# Substitutions in a minibinder against a PqqD family protein

An arginine in a loop between two strands marks one end of the site on this target, a PqqD family protein from a Clostridiaceae bacterium. All structures and binding effects described here were computed, and none were measured.

Target sequence: MRVNQNFVLRKIRDAYIIVPLGEAIKKANGIMVLNETGAYIFEVLQEEKGFEELVSCIMREYEVPLEIAKSDASDFLEELKTFGILMEEE

Starting binder: SNNGRPAVVLRWNEVEEDEFFKFLSEEERYMWKKFYVIVRVIGLILDLSEEEVRRLIREGPRGFVKFLRRELSEEDFETFMSSFPDVFDFFLNQ

Modelled complex:
């Protein structure tokens, strides 16, 4: 799993937004506003990651229980998928 | 905070149309809906009340840009404006 490189993260105050670039602008149907956890996951997904690897990254960074890390990862990945931001392995 | 959720999603195809929209072309409807979402994004970032968000929408794009210049640092203002060039170009440049 990896973020499509036609999307970038922008920080405004203490929040983050995902901004489409180029051809992705006309395909976008909304805006994602991220908290620090969402921004962290987006940055981790700049490189190819498996789900379990992503969950391990979240647990290590935030010292949260496995179920919280899985839930946060799953919810975020579903939103990225819906927006066409997530690239999955072929 | 997104109440523990990594993301909040705001979609312009979910903006409810009122009587104002009946007088708009398809392109105008799209750009106004996108503008409504953009104001709500700032509402989340700055923790604005629903009343403040609705006031900024009523003031329109020019009033909203004045608000942004006043409330954001120069860097954050430039970052926000450059993130939605199609909307701001549509409303501010003829």
């Amino acid at each position: 799993m990896r973020v499509n490189q036609n999307f970038v993260l922008r920080k405004i105050r203490d929040a983050y937004i995902i901004v489409p670039l180029g051809e992705a602008i006309k395909k976008a149907n909304g805006i994602m506003v991220l908290n620090e956890t969402g921004a962290y996951i987006f940055e981790v997904l700049q490189e190819e990651k498996g789900f379990e690897e992503l969950v391990s990254c979240i647990m290590r960074e935030y010292e949260v229980p496995l179920e919280i890390a899985k839930s946060d990862a799953s919810d975020f990945l579903e939103e990225l998928k819906t927006f066409g931001i997530l690239m999955e392995e072929e | 905070s997104n109440n523990g959720r990594p993301a909040v999603v705001l979609r312009w195809n979910e903006v409810e149309e009122d009587e104002f929209f009946k007088f708009l072309s398809e392109e105008e409807r799209y750009m106004w809906k996108k503008f409504y979402v953009i104001v709500r994004v700032i509402g989340l970032i700055l923790d604005l009340s629903e009343e403040e968000v609705r006031r900024l929408i009523r003031e329109g794009p020019r009033g909203f840009v004045k608000f942004l210049r006043r409330e954001l640092s120069e860097e954050d203002f430039e970052t926000f404006m450059s993130s939605f060039p199609d909307v701001f170009d549509f409303f501010l440049n003829q």

In the starting model, binder residues 6 to 12 paired backbone to backbone with the target stretch from N35 to N29. Binder helices covered target I12, R13, I17, I31 and V33. Each mutant was built on the running best, initially this design.

## 1. A7→W and L46→D

When A7→W and L46→D were modeled, the complex was greatly destabilized. Tryptophan extended the binder's loop contact from target F76 to M32, D75 and E79, but aspartate lost leucine's contact with target R13. Opposite charge apparently did not replace nonpolar packing, although either substitution could have been responsible.

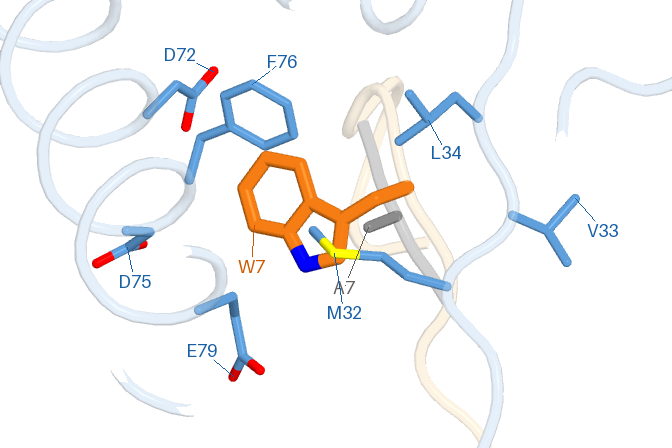
A7→W near target M32, D75, F76 and E79, with the old side chain gray, the new one orange and target residues blue. Each close-up shows one of several predicted models, with close polar atoms joined by dashes; the discussion ignores those that don't recur across predictions.

## 2. T79→E and F80→V

With T79→E and F80→V, binding was expected to stay level with the running best. In this binder helix, glutamate added a salt bridge to target R10, and valine still reached target I12. Binder S83 lost target V19, so gains and losses may have canceled.

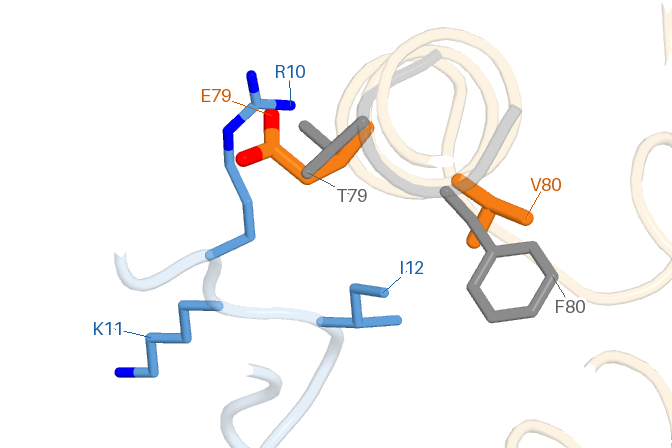
T79→E and F80→V beside target R10, K11 and I12.

## 3. L46→Q and F84→V

The L46→Q, F84→V mutant was predicted to fall far behind the running best. It could not be placed reliably on the target. Binder L46 had lain against target R13, and F84 against target I17 and I31, so weakening both nonpolar contacts may have been too costly.

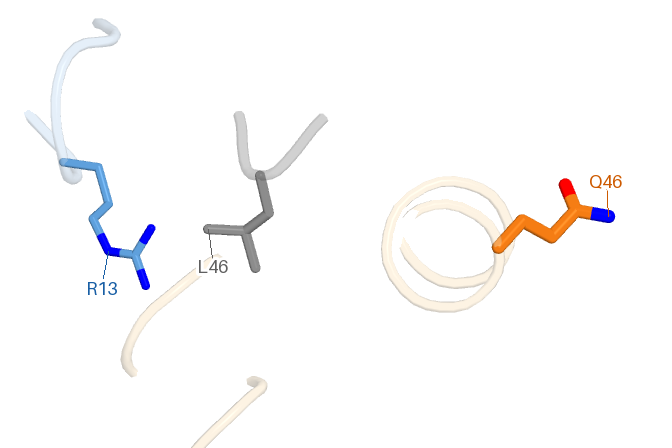
L46→Q laid onto the earlier design's pose, beside target R13.

## 4. A7→M and L72→Y

A7→M with L72→Y gave a weaker predicted binder. Methionine reached target M32, L34 and E79 as well as F76. Tyrosine pressed against target I12 and R13, which leucine had only grazed, while binder I45 lost both and binder D76 lost I12. The ring may have crowded out its neighbors.

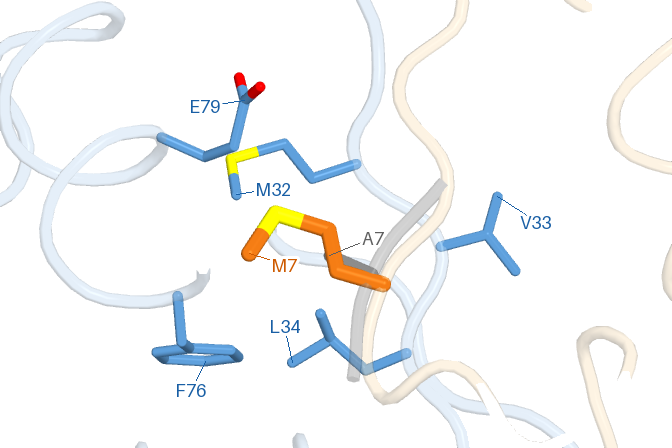
A7→M among target M32, L34, F76 and E79.

## 5. R11→L and D76→R

Making R11→L and D76→R lowered predicted binding. On the binder's strand, leucine kept target F83 and added N29. Arginine gave up aspartate's contact with target I12 and its hydrogen bond to the R13 backbone, bonding to the K11 backbone instead. A positive charge plausibly suited this basic stretch poorly.

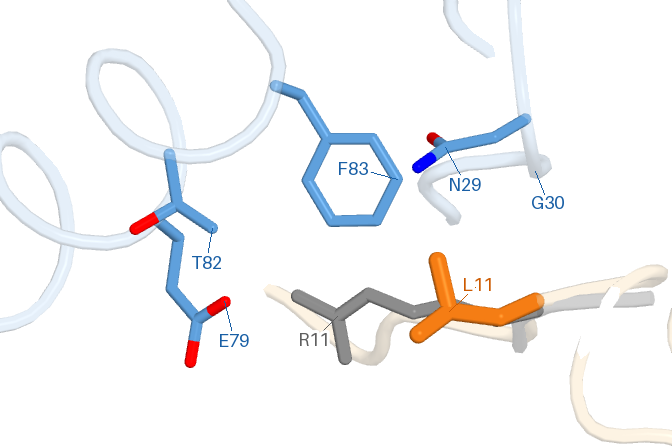
R11→L near target N29, E79 and F83.

## 6. V41→S and F84→W

When V41→S and F84→W were modeled, the complex was essentially unaffected. Serine kept target I31 but lost V33, while tryptophan covered target I17 and I31 as phenylalanine had. New nonpolar contacts from binder I38 and F80 may have compensated.

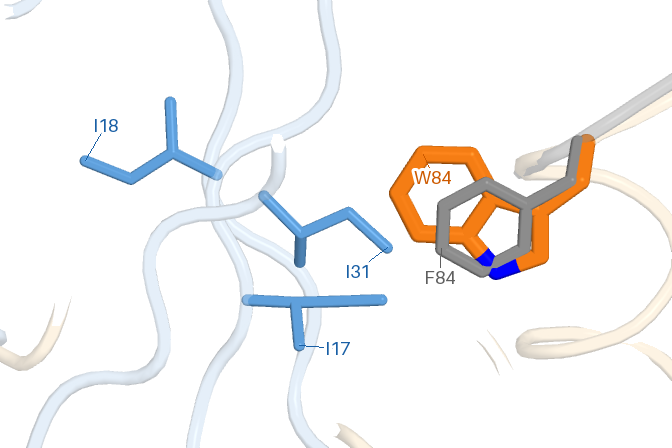
F84→W beside target I17, I18 and I31.

## 7. P6→N and A7→F

With P6→N and A7→F, binding was expected to increase. Asparagine kept the backbone pairing with target N35 and added hydrogen bonds to target N35 and D72, which proline's side chain cannot make. Phenylalanine spread beyond target F76 to M32, D75 and E79. Either could have supplied the gain, and both were carried forward in the new running best.

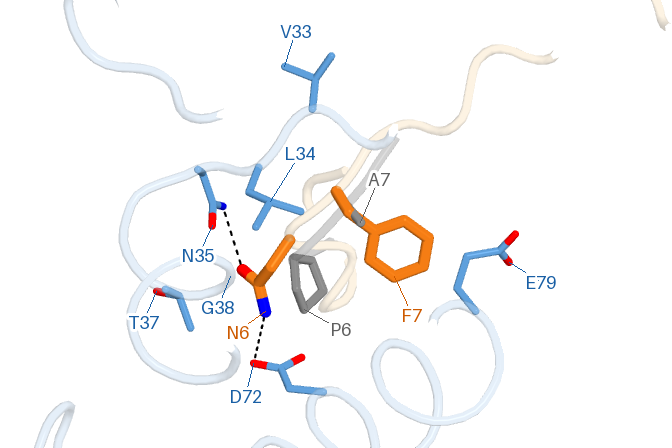
P6→N and A7→F near target N35, T37, D72 and E79.

## 8. V9→Q and N13→V

The V9→Q, N13→V mutant was predicted to come out level with the running best. The pose nevertheless shifted. Binder residue 9 left target E79 and F83 to pair with N35, and residue 13, formerly brushing target N29, paired with I31. The strand thus appeared able to bind in another register.

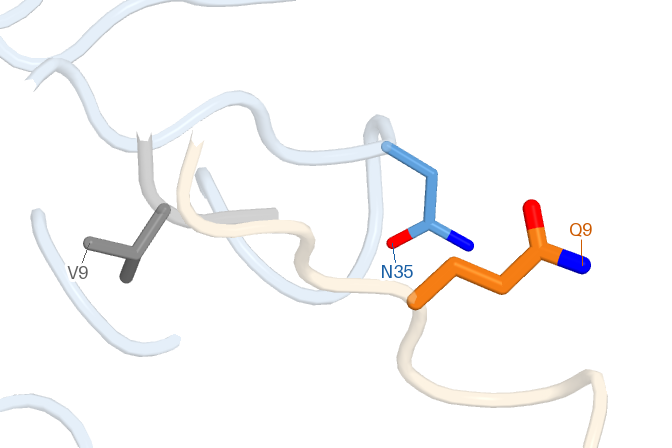
V9→Q beside target N35, with the old binder laid onto the new pose.

## 9. L10→M and I45→V

L10→M with I45→V gave a comparable predicted binder. Methionine retained the backbone pairing with target I31, and valine still met target I12, R13 and A15. Both substitutions preserved nonpolar character, which probably explained the tolerance.

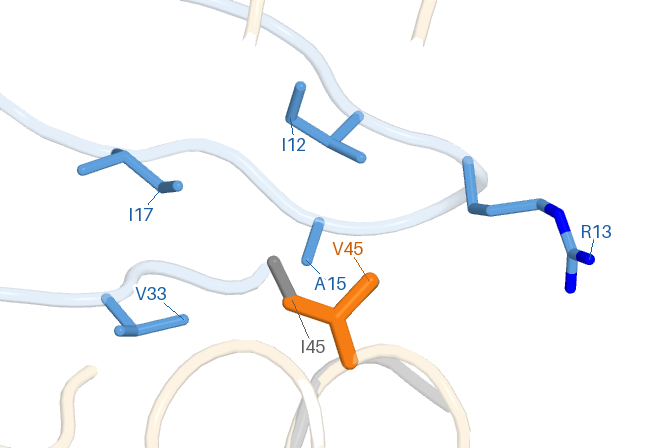
I45→V near target I12, R13 and A15.

## 10. F7→M and R11→S

Making F7→M and R11→S left predicted binding about the same. Methionine occupied much the same patch as the ring, including target M32 and F76. Serine lost arginine's hydrogen bond to target N29 and salt bridge to E79, suggesting that these contributed little or were offset.

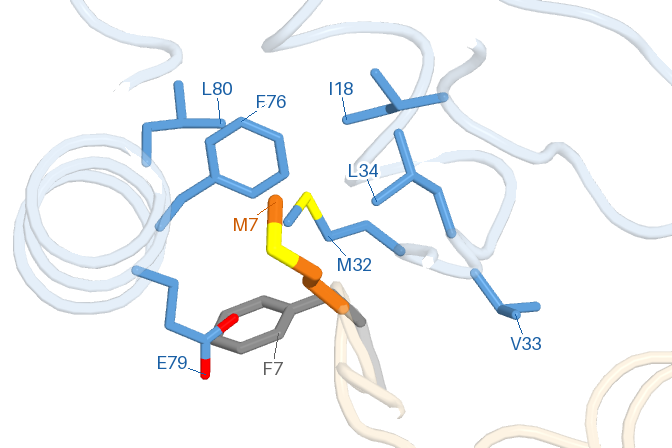
F7→M among target M32, L34, F76, E79 and L80.

## 11. R11→Q and N13→H

When R11→Q and N13→H were modeled, stability hardly changed. Glutamine kept target F83 without the salt bridge to E79, and histidine, like asparagine, only skimmed target N29. Again, the charge on binder R11 seemed dispensable.

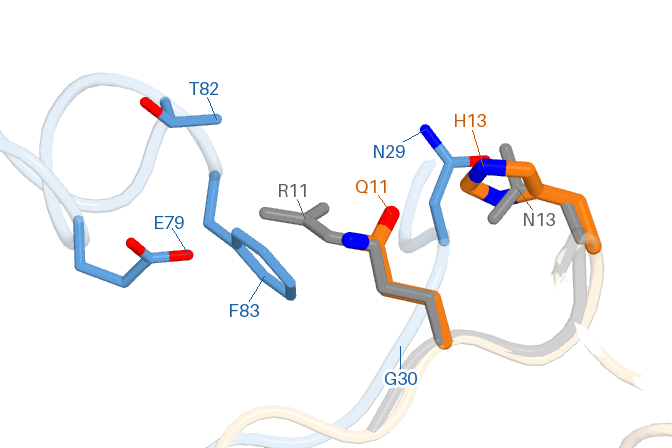
R11→Q and N13→H near target N29, E79 and F83.

## 12. Y30→E and S82→A

With Y30→E and S82→A, binding was expected to hold steady. These helix positions lay at the margin, tyrosine grazing target I25 and A28, and serine grazing target R10. Neither replacement made a lasting contact, but there had been little to lose.

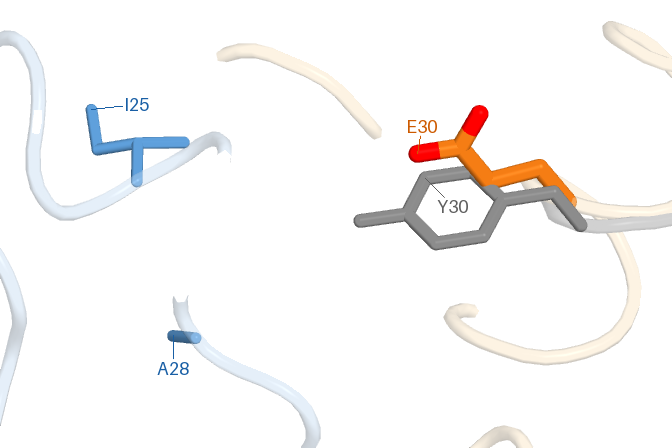
Y30→E near target I25 and A28.

## 13. L46→K and F80→L

The L46→K, F80→L mutant was predicted to rank far below the running best. No dependable pose emerged. Lysine would have brought like charge toward target R13, and leucine removed a ring from target I12. Valine had been tolerated at binder position 80, so position 46 was the likelier cause.

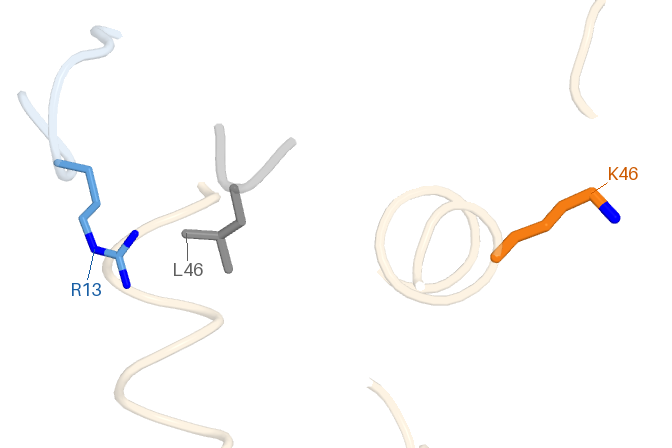
L46→K laid onto the earlier design's pose, beside target R13.

## 14. V8→Q and N13→D

V8→Q with N13→D gave a predicted binder on a par with the running best. Binder residue 8 held target V33 through its backbone, which glutamine could do equally well. Aspartate added a hydrogen bond to target N29 without evident benefit.

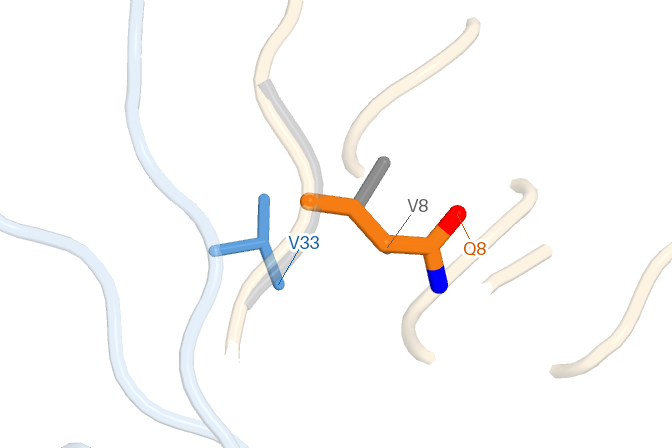
V8→Q beside target V33.

## 15. N6→M and L72→V

Making N6→M and L72→V left predicted binding level. Methionine kept the backbone pairing with target N35 and exchanged asparagine's other hydrogen bonds for packing against target G38, I41, D72 and F76, apparently an even trade. Valine remained peripheral to target R13.

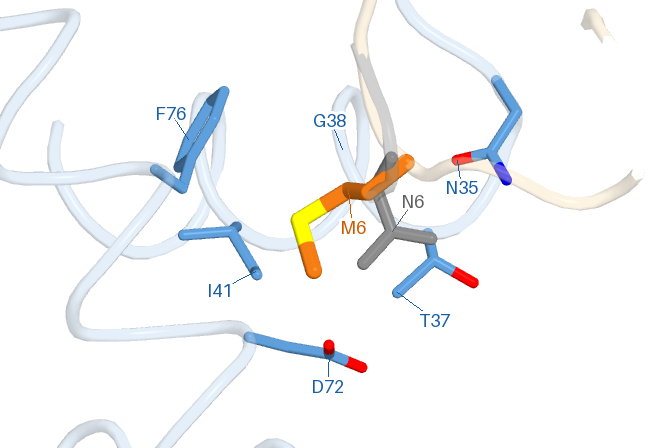
N6→M among target N35, T37, G38, I41, D72 and F76.

## 16. L10→G and N13→D

When L10→G and N13→D were modeled, the complex was about as stable as before. Even glycine maintained the backbone pairing with target I31, so leucine's side chain seemed unimportant in this register. Aspartate again bonded to target N29.

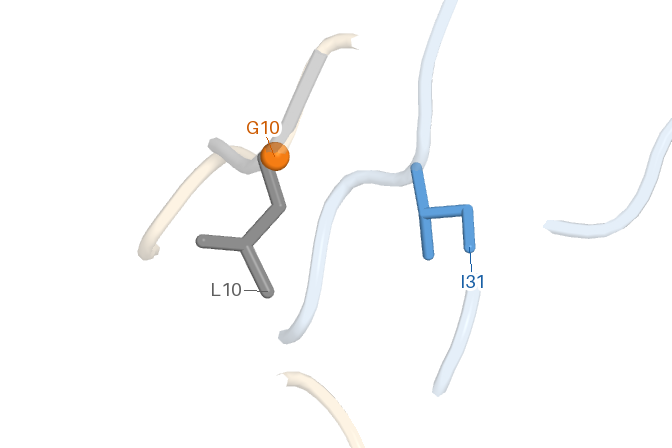
L10→G beside target I31.

## 17. R11→I and E71→M

With R11→I and E71→M, no real change in binding was expected. Isoleucine retained target F83 while losing arginine's polar contacts. The hydrogen bond from binder residue 71 to target R13 used the binder's backbone, and so survived the substitution.

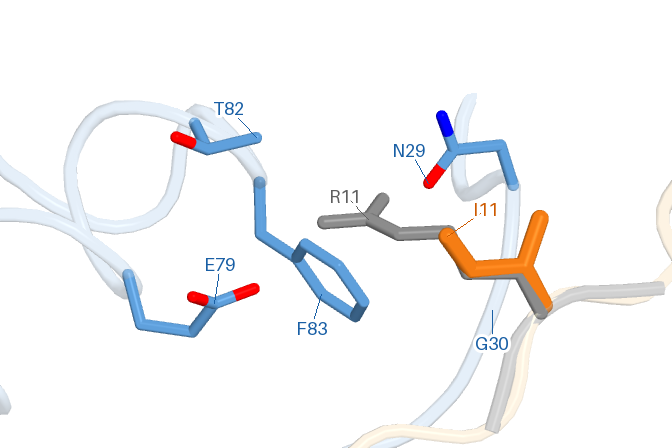
R11→I near target N29, E79 and F83.

## 18. L10→A and N13→V

The L10→A, N13→V mutant was predicted to come out ahead of the running best. The strand slid by three residues. Valine, a good strand former, took over residue 10's pairing with target I31, and alanine settled against target M32 and F76. Binder F7 moved to target T37 and the nonpolar I58, Y62, V64 and I68, while binder N6 released target N35.

Both shifted mutants shared N13→V, which suggested that valine promoted the new register. Alanine may then have fitted it better than leucine had in mutant 8. Both substitutions were carried forward.

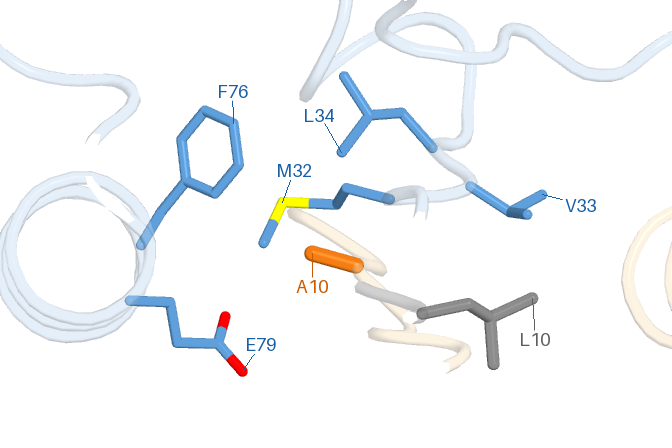
L10→A near target M32 and F76, with the old binder laid onto the new pose.

## 19. V9→Q and D86→H

V9→Q with D86→H gave a predicted binder comparable to the running best. Glutamine preserved valine's backbone bonds to target N35. Histidine made firmer contact with target I25 than aspartate had, but this peripheral addition brought no apparent gain.

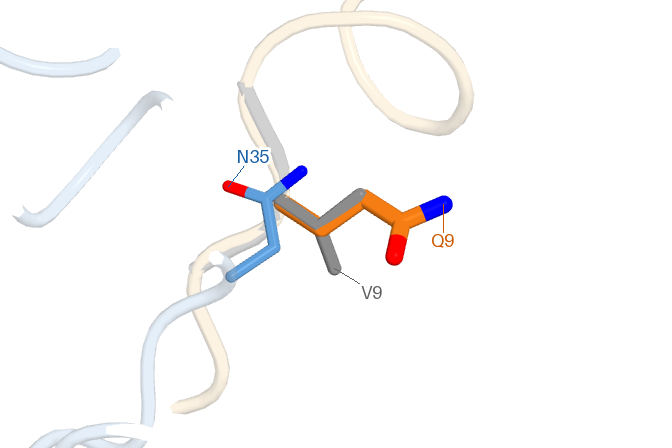
V9→Q beside target N35.

## What the predictions favor

The best design overall was mutant 18, which carried P6→N, A7→F, L10→A and N13→V. It had a confidently modeled interface and was predicted to bind better than the start.

Final binder: SNNGRNFVVARWVEVEEDEFFKFLSEEERYMWKKFYVIVRVIGLILDLSEEEVRRLIREGPRGFVKFLRRELSEEDFETFMSSFPDVFDFFLNQ

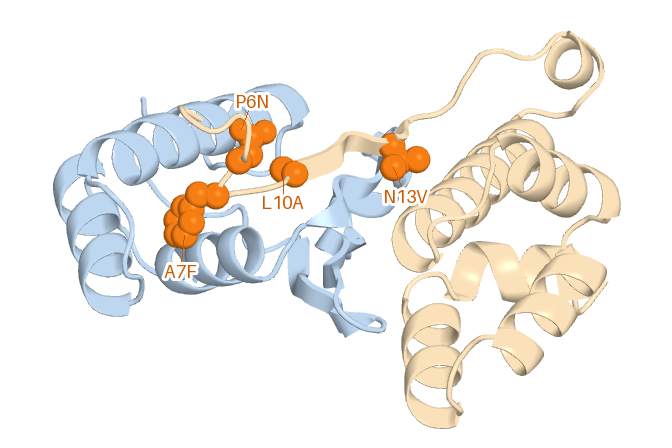
The final complex, with the target pale blue, the binder pale orange and side chains that differ from the start as orange spheres.

The predictions favored a binder strand whose backbone paired with target N35, V33, I31 and N29, finally through binder positions 9, 11, 13 and 15. Side chains at pairing positions were often interchangeable, although valine at 13 appeared to influence the register. The best arrangement put an aromatic residue at binder position 7 near target Y62 and I68, alanine at 10 against target M32 and F76, and tryptophan at 12 against target F83.

Elsewhere, the models favored nonpolar side chains at binder positions 41, 45, 46, 80 and 84, covering target I12, R13, I17, I31 and V33, with binder D76 bonded to the target R13 backbone. They argued most strongly against polar or charged replacements for binder L46, and less strongly against tyrosine at 72 or arginine at 76, although none of these was tried alone. Extra salt bridges and contacts at the margins offered little predicted benefit.